# Side-chain replacements in a minibinder against a response regulatory domain

The target is a response regulatory domain-containing protein from Alkalibacillus.

Target sequence: MGKLKAVVIDDESGVSLLMKELLTQDGFEVFTFANAIEAFKVVENEHIDIFFVDYLLPGMRGDHFIQEIREQGHKSPVILMTGLSKMQVKESSESTYQDVLEKPFSIKDVMDLIEQHVRKPQHHNV

Starting binder: NEEEEIEELEEEIEEEYEQRQKIMRALREKLEEMIEKFEKDDGKNNEELEKEVEEFAKSLPDAAIFFIAVMIKLRSELADLKREAQ

Predicted complex (target, then binder):
């Protein structure tokens, strides 16, 4: 069993750079993409343990990306990254995501999501 | 109680500051390593490596700005919490 794998999709290079460094330090193999098309090519043939996806990607909303990877068979948790409040995201998108990471987010916000969705999920392992 | 919540947030702010300093230091060190490789490998694939160095270097200020925004948000939350405790 290799490293846990994370995907980060955000066209803000500073956010991607921080997320990559943070998750790498936490032991993940991290794949970063500025757009959904490049991400689809890589994730089609990879197991991914968690996705962090910007809600507003150029050319495609993040919730549409979620629908596409579910059709490919990915069942892993998807976290939407957004400058919108959780209420605004819930009102404007289908409920295909597992959680929201509001920008700007702290390191603790990210680590809490990793703990909740990857390391100690509700229905797996006591 | 509200006093415990304030103390927890103060600790979070301190930890966030320290961890982000470590991350930014690590990123700057990576940039320095990329520049060293560019200088040693002058004459091979220099154009591609130069672009990688430039893109990485341009991303550092954006990462730092994100950092500042996070600290402003956390300190605003702390101020709100202190007002509620009064």
């Amino acid at each position: 069993m290799g490293k846990l794998k994370a995907v980060v999709i955000d066209d803000e290079s500073g956010v991607s750079l921080l997320m990559k460094e943070l998750l790498t330090q936490d032991g993940f193999e991290v794949f970063t993409f500025a757009n959904a098309i490049e991400a689809f090519k890589v994730v089609e043939n990879e197991h991914i343990d968690i996705f962090f996806v910007d809600y507003l990607l150029p050319g495609m909303r993040g919730d549409h990306f979620i629908q596409e990877i579910r059709e490919q068979g990915h069942k892993s948790p998807v976290i939407l990254m957004t400058g919108l409040s959780k209420m605004q995201v819930k009102e404007s998108s289908e409920s295909t995501y597992q959680d929201v990471l509001e920008k700007p987010f702290s390191i603790k916000d990210v680590m809490d999501l990793i703990e909740q969705h990857v390391r100690k999920p509700q229905h797996h392992n006591v | 109680n509200e006093e415990e919540e304030i103390e927890e947030l103060e600790e979070e702010i301190e930890e966030e500051y320290e961890q982000r300093q470590k991350i930014m230091r690590a990123l700057r060190e990576k940039l320095e390593e990329m520049i060293e490789k560019f200088e040693k490998d002058d004459g091979k694939n220099n154009e591609e490596l130069e672009k990688e160095v430039e893109e990485f270097a341009k991303s550092l200020p954006d990462a730092a700005i994100f950092f500042i925004a996070v600290m402003i948000k956390l300190r605003s939350e702390l101020a709100d919490l202190k007002r509620e405790a009064q």

All structures and binding effects described here are predicted by computation, not measured in a laboratory.

## 1. E16Q and A26S

Both replacements lie in the binder's first helix. E16 rests against target S106 and I107 and hydrogen bonds to the I107 backbone, while A26 only grazes target E21 and Q25.

The predicted verdict is strongly destabilizing for binding. The variant has no reliable docked arrangement, and the old contacts do not explain why such mild changes cost so much. The starting design remains the incumbent, the best design so far.

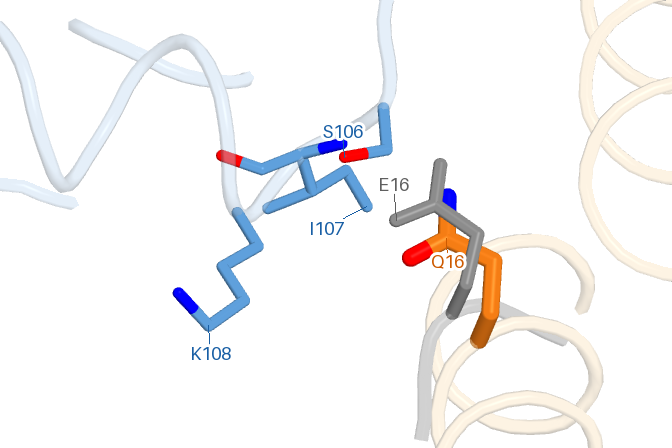
E16Q is shown beside target S106, I107 and K108, with the old side chain gray, the new one orange and target residues blue. The close-ups each come from a single predicted structure, whose polar contacts are dashed; the text counts only contacts that most of the models share.

## 2. A26S and D62E

A26S is now paired with D62E in the second helix, where D62 just brushes target S13 and G14.

The pair renders the binder stickier toward the target in the prediction. S26 hydrogen bonds to target E21, and E62 to S13 and the G14 backbone. A new hydroxyl and a longer acidic side chain probably turn near misses into polar contacts, though their shares cannot be separated. Binder S59 also gains contact with target L17, and binder E12 no longer sits near the like charge of target D109. This variant becomes the incumbent.

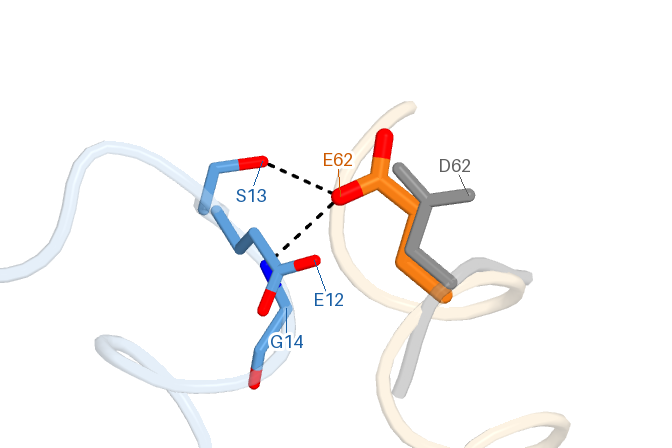
D62E is shown with target E12, S13 and G14.

## 3. R20N and A69Y

R20, in the first helix, lies at the fringe of target I107. A69, in the second, sits against target P104.

Once these replacements are made, the binder is expected to grip far more loosely than the incumbent. No trustworthy pose emerges. Tyrosine may be too bulky for the space beside P104, but R20N could also contribute. Neither is kept.

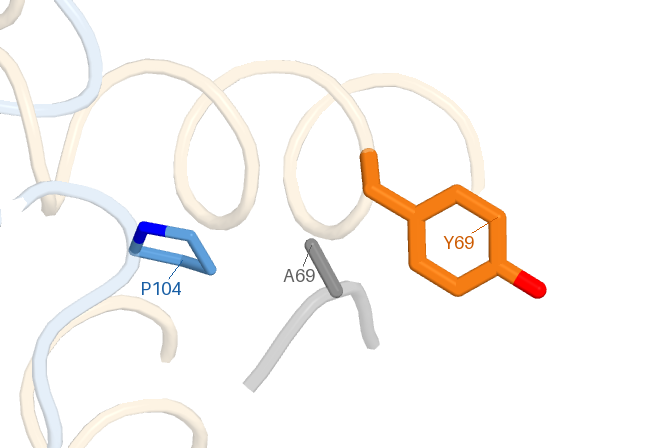
A69Y is shown near target P104, with the variant overlaid on the earlier design's pose.

## 4. F56S and V70I

In the second helix, F56 leans on target L17, and V70 covers the target loop of P104, F105 and S106.

Owing to these changes, the modelled complex weakens greatly. S56 holds no lasting contact with the target, whereas I70 meets the same residues as valine. Losing the hydrophobic cover over L17 is the visible cost, although the larger isoleucine may also fit poorly. The incumbent stays.

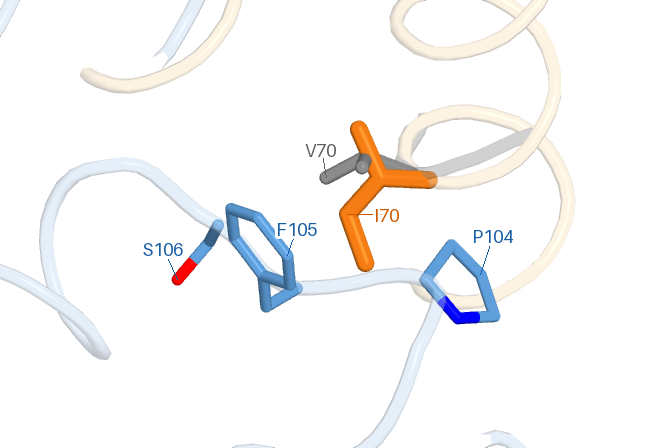
V70I is shown with target P104, F105 and S106.

## 5. E12W and F66L

Binder E12, in the first helix, lies against target K108. F66, in the second, spans target V15, L18, P104 and F105.

Edited this way, the binder is predicted to bind much less strongly, and its placement becomes uncertain. Leucine probably cannot fill the hydrophobic patch as an aromatic ring does, and tryptophan removes a negative charge beside a lysine. Either could matter, and both are dropped.

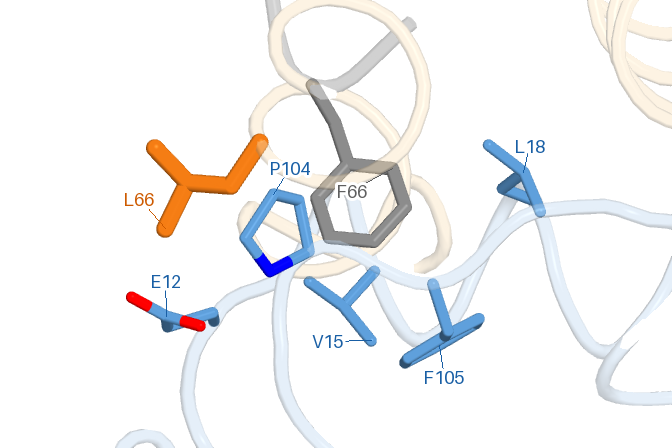
F66L is shown on the earlier design's pose, with target E12, V15, L18, P104 and F105.

## 6. E16Q, R20A and L74Q

Binder E16 contacts target S106 and I107, including the backbone hydrogen bond, and R20 skims I107. L74, in the second helix, has no persistent target contact.

This variant is predicted to bind more favorably than the incumbent and takes its place. Q16 preserves the glutamate's contacts, A20 still skims I107, and Q74 lightly touches S106. These small differences do not explain the gain. Both replacements from variant 1 now belong to the incumbent, so a replacement's effect may depend on its company.

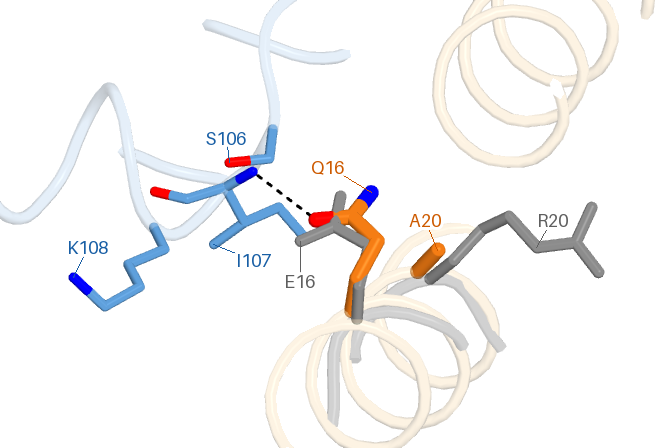
E16Q and R20A are shown with target S106, I107 and K108.

## 7. E12Y and A20F

Two aromatic rings enter the first helix, where binder E12 meets target K108 and A20 is marginal to target I107.

The computed verdict is heavily destabilizing. Y12 keeps the K108 contact and adds a hydrogen bond to S106, while F20 remains marginal. However, binder Q16 loses its packing against I107, and binder K73 its packing against P104. The rings may nudge the helices out of position, so a new hydrogen bond need not mean a net gain. The incumbent is retained.

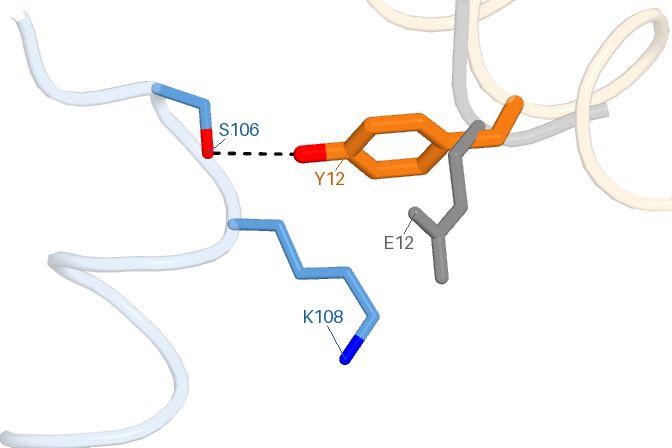
E12Y is shown with target S106 and K108.

## 8. E62T and V70I

Binder E62 hydrogen bonds to target S13 and the G14 backbone, and V70 lies over target P104, F105 and S106.

These replacements make the binder far less sticky in the model, leaving no dependable pose. Threonine is probably too short to reproduce the glutamate's bonds. V70I has now appeared in two poor variants, but never alone, so its role is unsettled. Neither is carried forward.

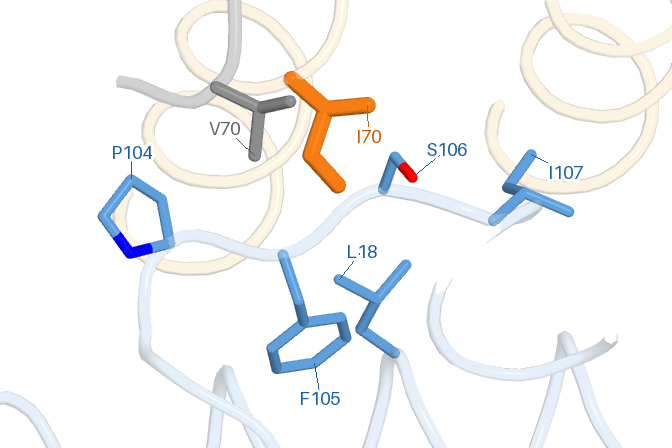
V70I is shown with target L18, P104, F105, S106 and I107.

## 9. K30E and F66Y

K30, in the first helix, forms a salt bridge with target E21. Binder F66 occupies the patch of target V15, L18, P104 and F105.

With both replacements, the predicted grip is looser than the incumbent's. Y66 keeps the ring's contacts and adds a hydrogen bond to the F105 backbone, but E30 puts a negative charge near E21. Exchanging attraction for repulsion likely outweighs anything the hydroxyl offers. The variant is set aside.

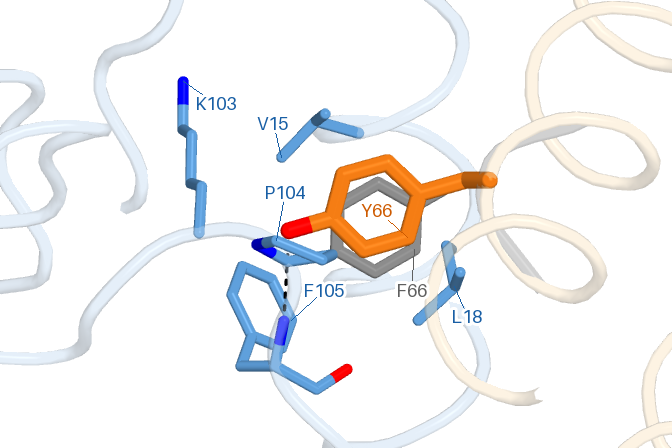
F66Y is shown with target V15, L18, K103, P104 and F105.

## 10. I23L and L27I

In the first helix, I23 nestles against target E21 and L22, and L27 against target L17 and E21.

With the isomers exchanged, the computed complex weakens sharply, and no convincing pose remains. Hydrophobicity hardly changes while the branch points move, which suggests that shape matters at one or both positions. The incumbent holds.

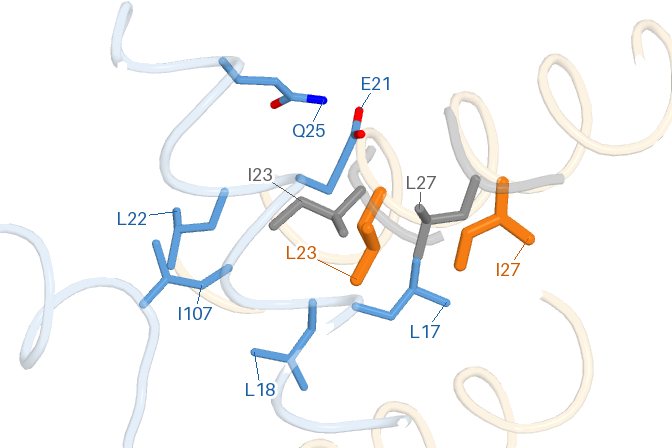
I23L and L27I are shown on the earlier design's pose, with target L17, L18, E21, L22, Q25 and I107.

## 11. S59A and A63V

In the second helix, S59 contacts target S13 and L17 and hydrogen bonds to S13. A63 touches target L18.

So edited, the binder is expected to bind more strongly. A59 gives up the hydrogen bond but keeps both neighbors, and V63 reaches G14 and L17 as well as L18. Valine plausibly fills spare room against the target helix, while alanine suits the nonpolar L17 and favors a helical backbone. The pair enters the incumbent together.

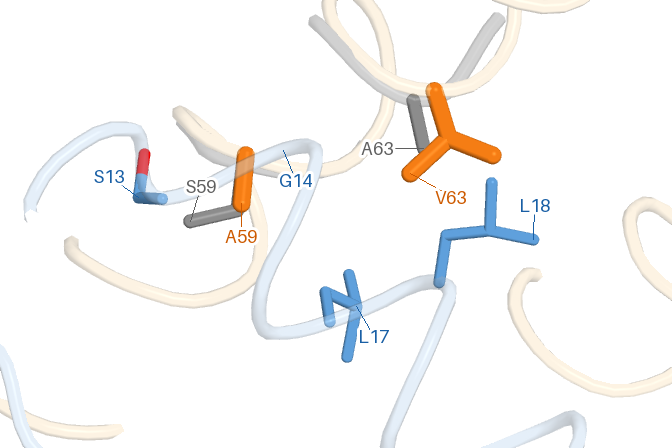
S59A and A63V are shown with target S13, G14, L17 and L18.

## 12. L27F and L60A

Binder L27 bears on target L17 and E21. L60, in the second helix, makes only glancing contact with L17.

This variant is predicted to bind far less favorably than the incumbent and cannot be placed with confidence. Phenylalanine may crowd the target helix, and trimming L60 may weaken the binder's own packing. Both are discarded.

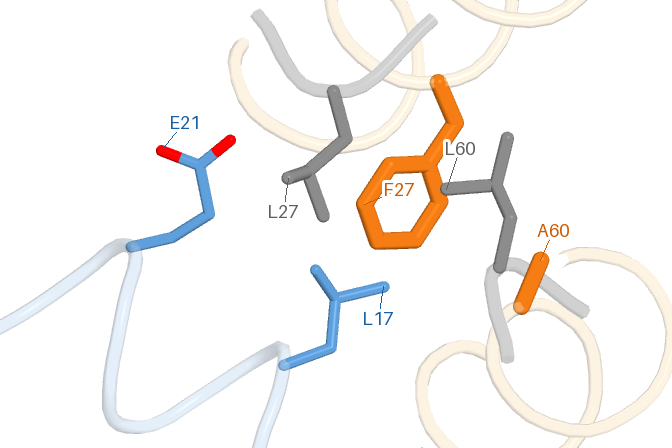
L27F and L60A are shown with target L17 and E21.

## 13. Q19E and A20V

In the first helix, Q19 lies against target I107, and A20 scarcely reaches it.

The predicted verdict is destabilizing. E19 and V20 keep those same contacts, but binder K73 loses its hydrogen bond to the target's P104 backbone. A charge beside the nonpolar I107 may be costly, and valine is less suited to a helix than alanine, though neither directly explains the distant loss. The incumbent is unchanged.

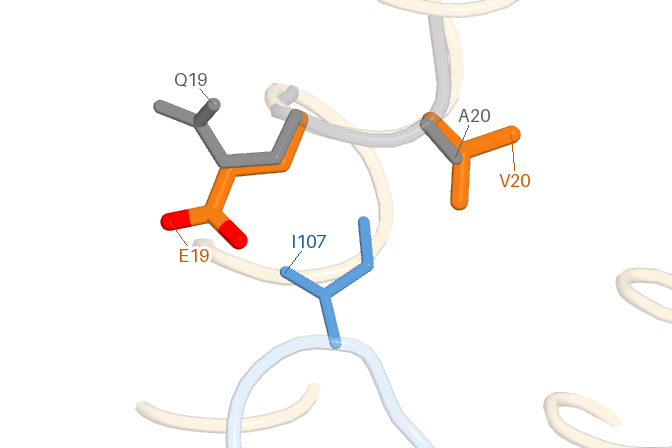
Q19E and A20V are shown with target I107.

## 14. I23Y, S26D and E62Q

Binder I23 contacts target E21 and L22, and S26 hydrogen bonds to E21. E62 bonds to target S13 and the G14 backbone and also rests on G14.

Together these render the binder much less sticky in the prediction, with no credible pose. Tyrosine may not fit the isoleucine's space, aspartate would likely repel E21, and glutamine may accept hydrogen bonds less well than glutamate. The causes cannot be separated, and none of the three is kept.

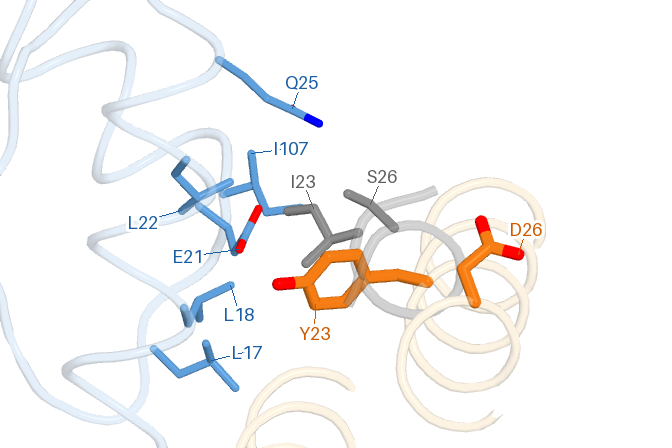
I23Y and S26D are shown with target L17, L18, E21, L22, Q25 and I107.

## 15. L27R and A59N

Binder L27 and A59 both adjoin target L17, with L27 also touching E21 and A59 touching S13.

Once these replacements are made, the expected grip is far looser, and the binding position is unresolved. Arginine could in principle pair with E21, but both changes bring polar groups to L17, probably spoiling its hydrophobic surroundings. The incumbent stays.

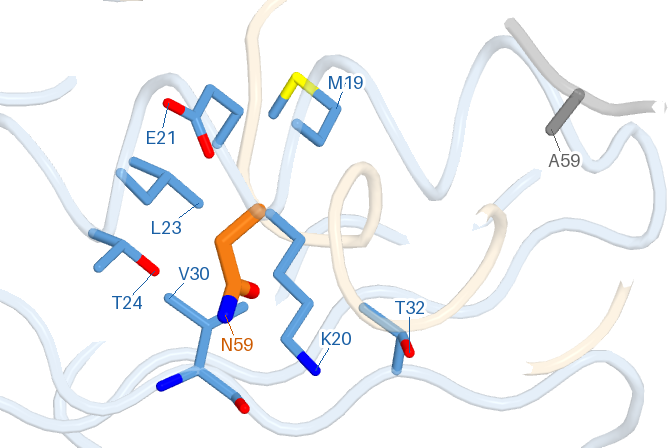
A59N is shown on the earlier design's pose, with target M19, K20, E21, L23, T24, V30 and T32.

## 16. K30I, F56L and E62D

Binder K30 makes the salt bridge to target E21, F56 covers target L17, and E62 hydrogen bonds to target S13 and G14.

Owing to these replacements, the predicted complex weakens. L56 still meets L17, but I30 hardly reaches E21, and D62 only brushes S13 and G14. The lost salt bridge and hydrogen bonds are the likely cost, consistent with the earlier changes at 30 and 62. The variant is not adopted.

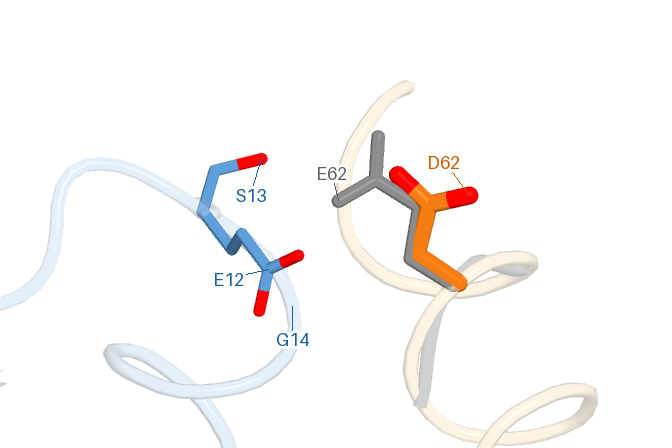
E62D is shown with target E12, S13 and G14.

## 17. I23V and L27K

Binder I23 sits against target E21 and L22, and L27 against target L17 and E21.

With these edits, the binder is predicted to bind far less strongly, and no reliable pose is found. Valine may leave a gap by L22, while lysine brings a charge toward L17. As in the other variants at these positions, a close hydrophobic fit seems to be disturbed. The incumbent stands.

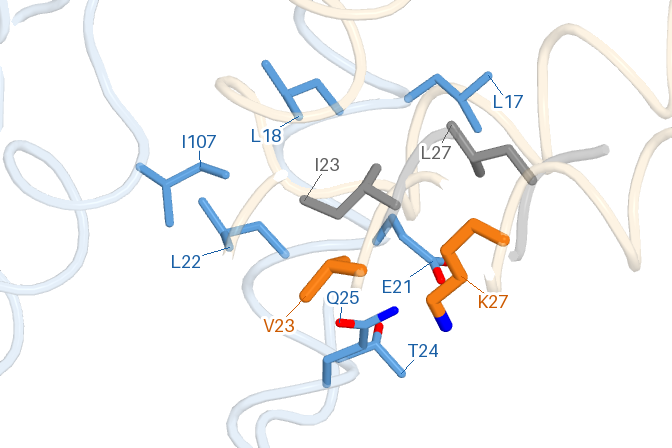
I23V and L27K are shown on the earlier design's pose, with target L17, L18, E21, L22, T24, Q25 and I107.

## What the target favors

The best design overall is variant 11, which carries E16Q, R20A, A26S, S59A, D62E, A63V and L74Q. It is predicted to bind far better than the starting design, with a confidently modelled interface.

Final binder: NEEEEIEELEEEIEEQYEQAQKIMRSLREKLEEMIEKFEKDDGKNNEELEKEVEEFAKALPEVAIFFIAVMIKQRSELADLKREAQ

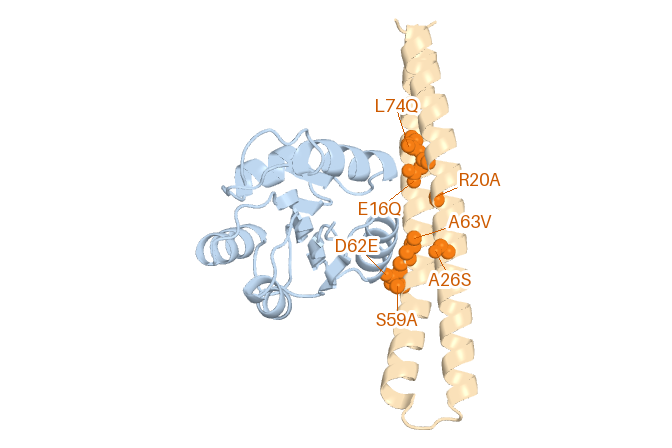
The final complex is shown with the target pale blue, the binder pale orange and side chains that differ from the start as orange spheres.

The predictions favor a closely fitted hydrophobic center. Binder I23 meets target L22, while L27, F56, A59 and V63 surround target L17. An aromatic ring at binder 66 spans target V15, L18, P104 and F105, supported by F67 against L18 and I107, and by the compact A69 and V70 against the P104 loop.

Around this center, they favor polar side chains of suitable reach and charge. Binder S26 and K30 engage target E21, and E62 reaches target S13 and the G14 backbone. Binder Q16 and K73 bond to the backbones of target I107 and P104 respectively, with neutral Q19 beside I107 and binder E12 beside target K108.

The predictions disfavor acids facing target E21, shorter side chains at binder 62, polar groups at 27 or 56, reshaping of 23 and 27, and added bulk at 12, 20 or 69. Because every variant combines replacements, these preferences are inferences from groups of changes.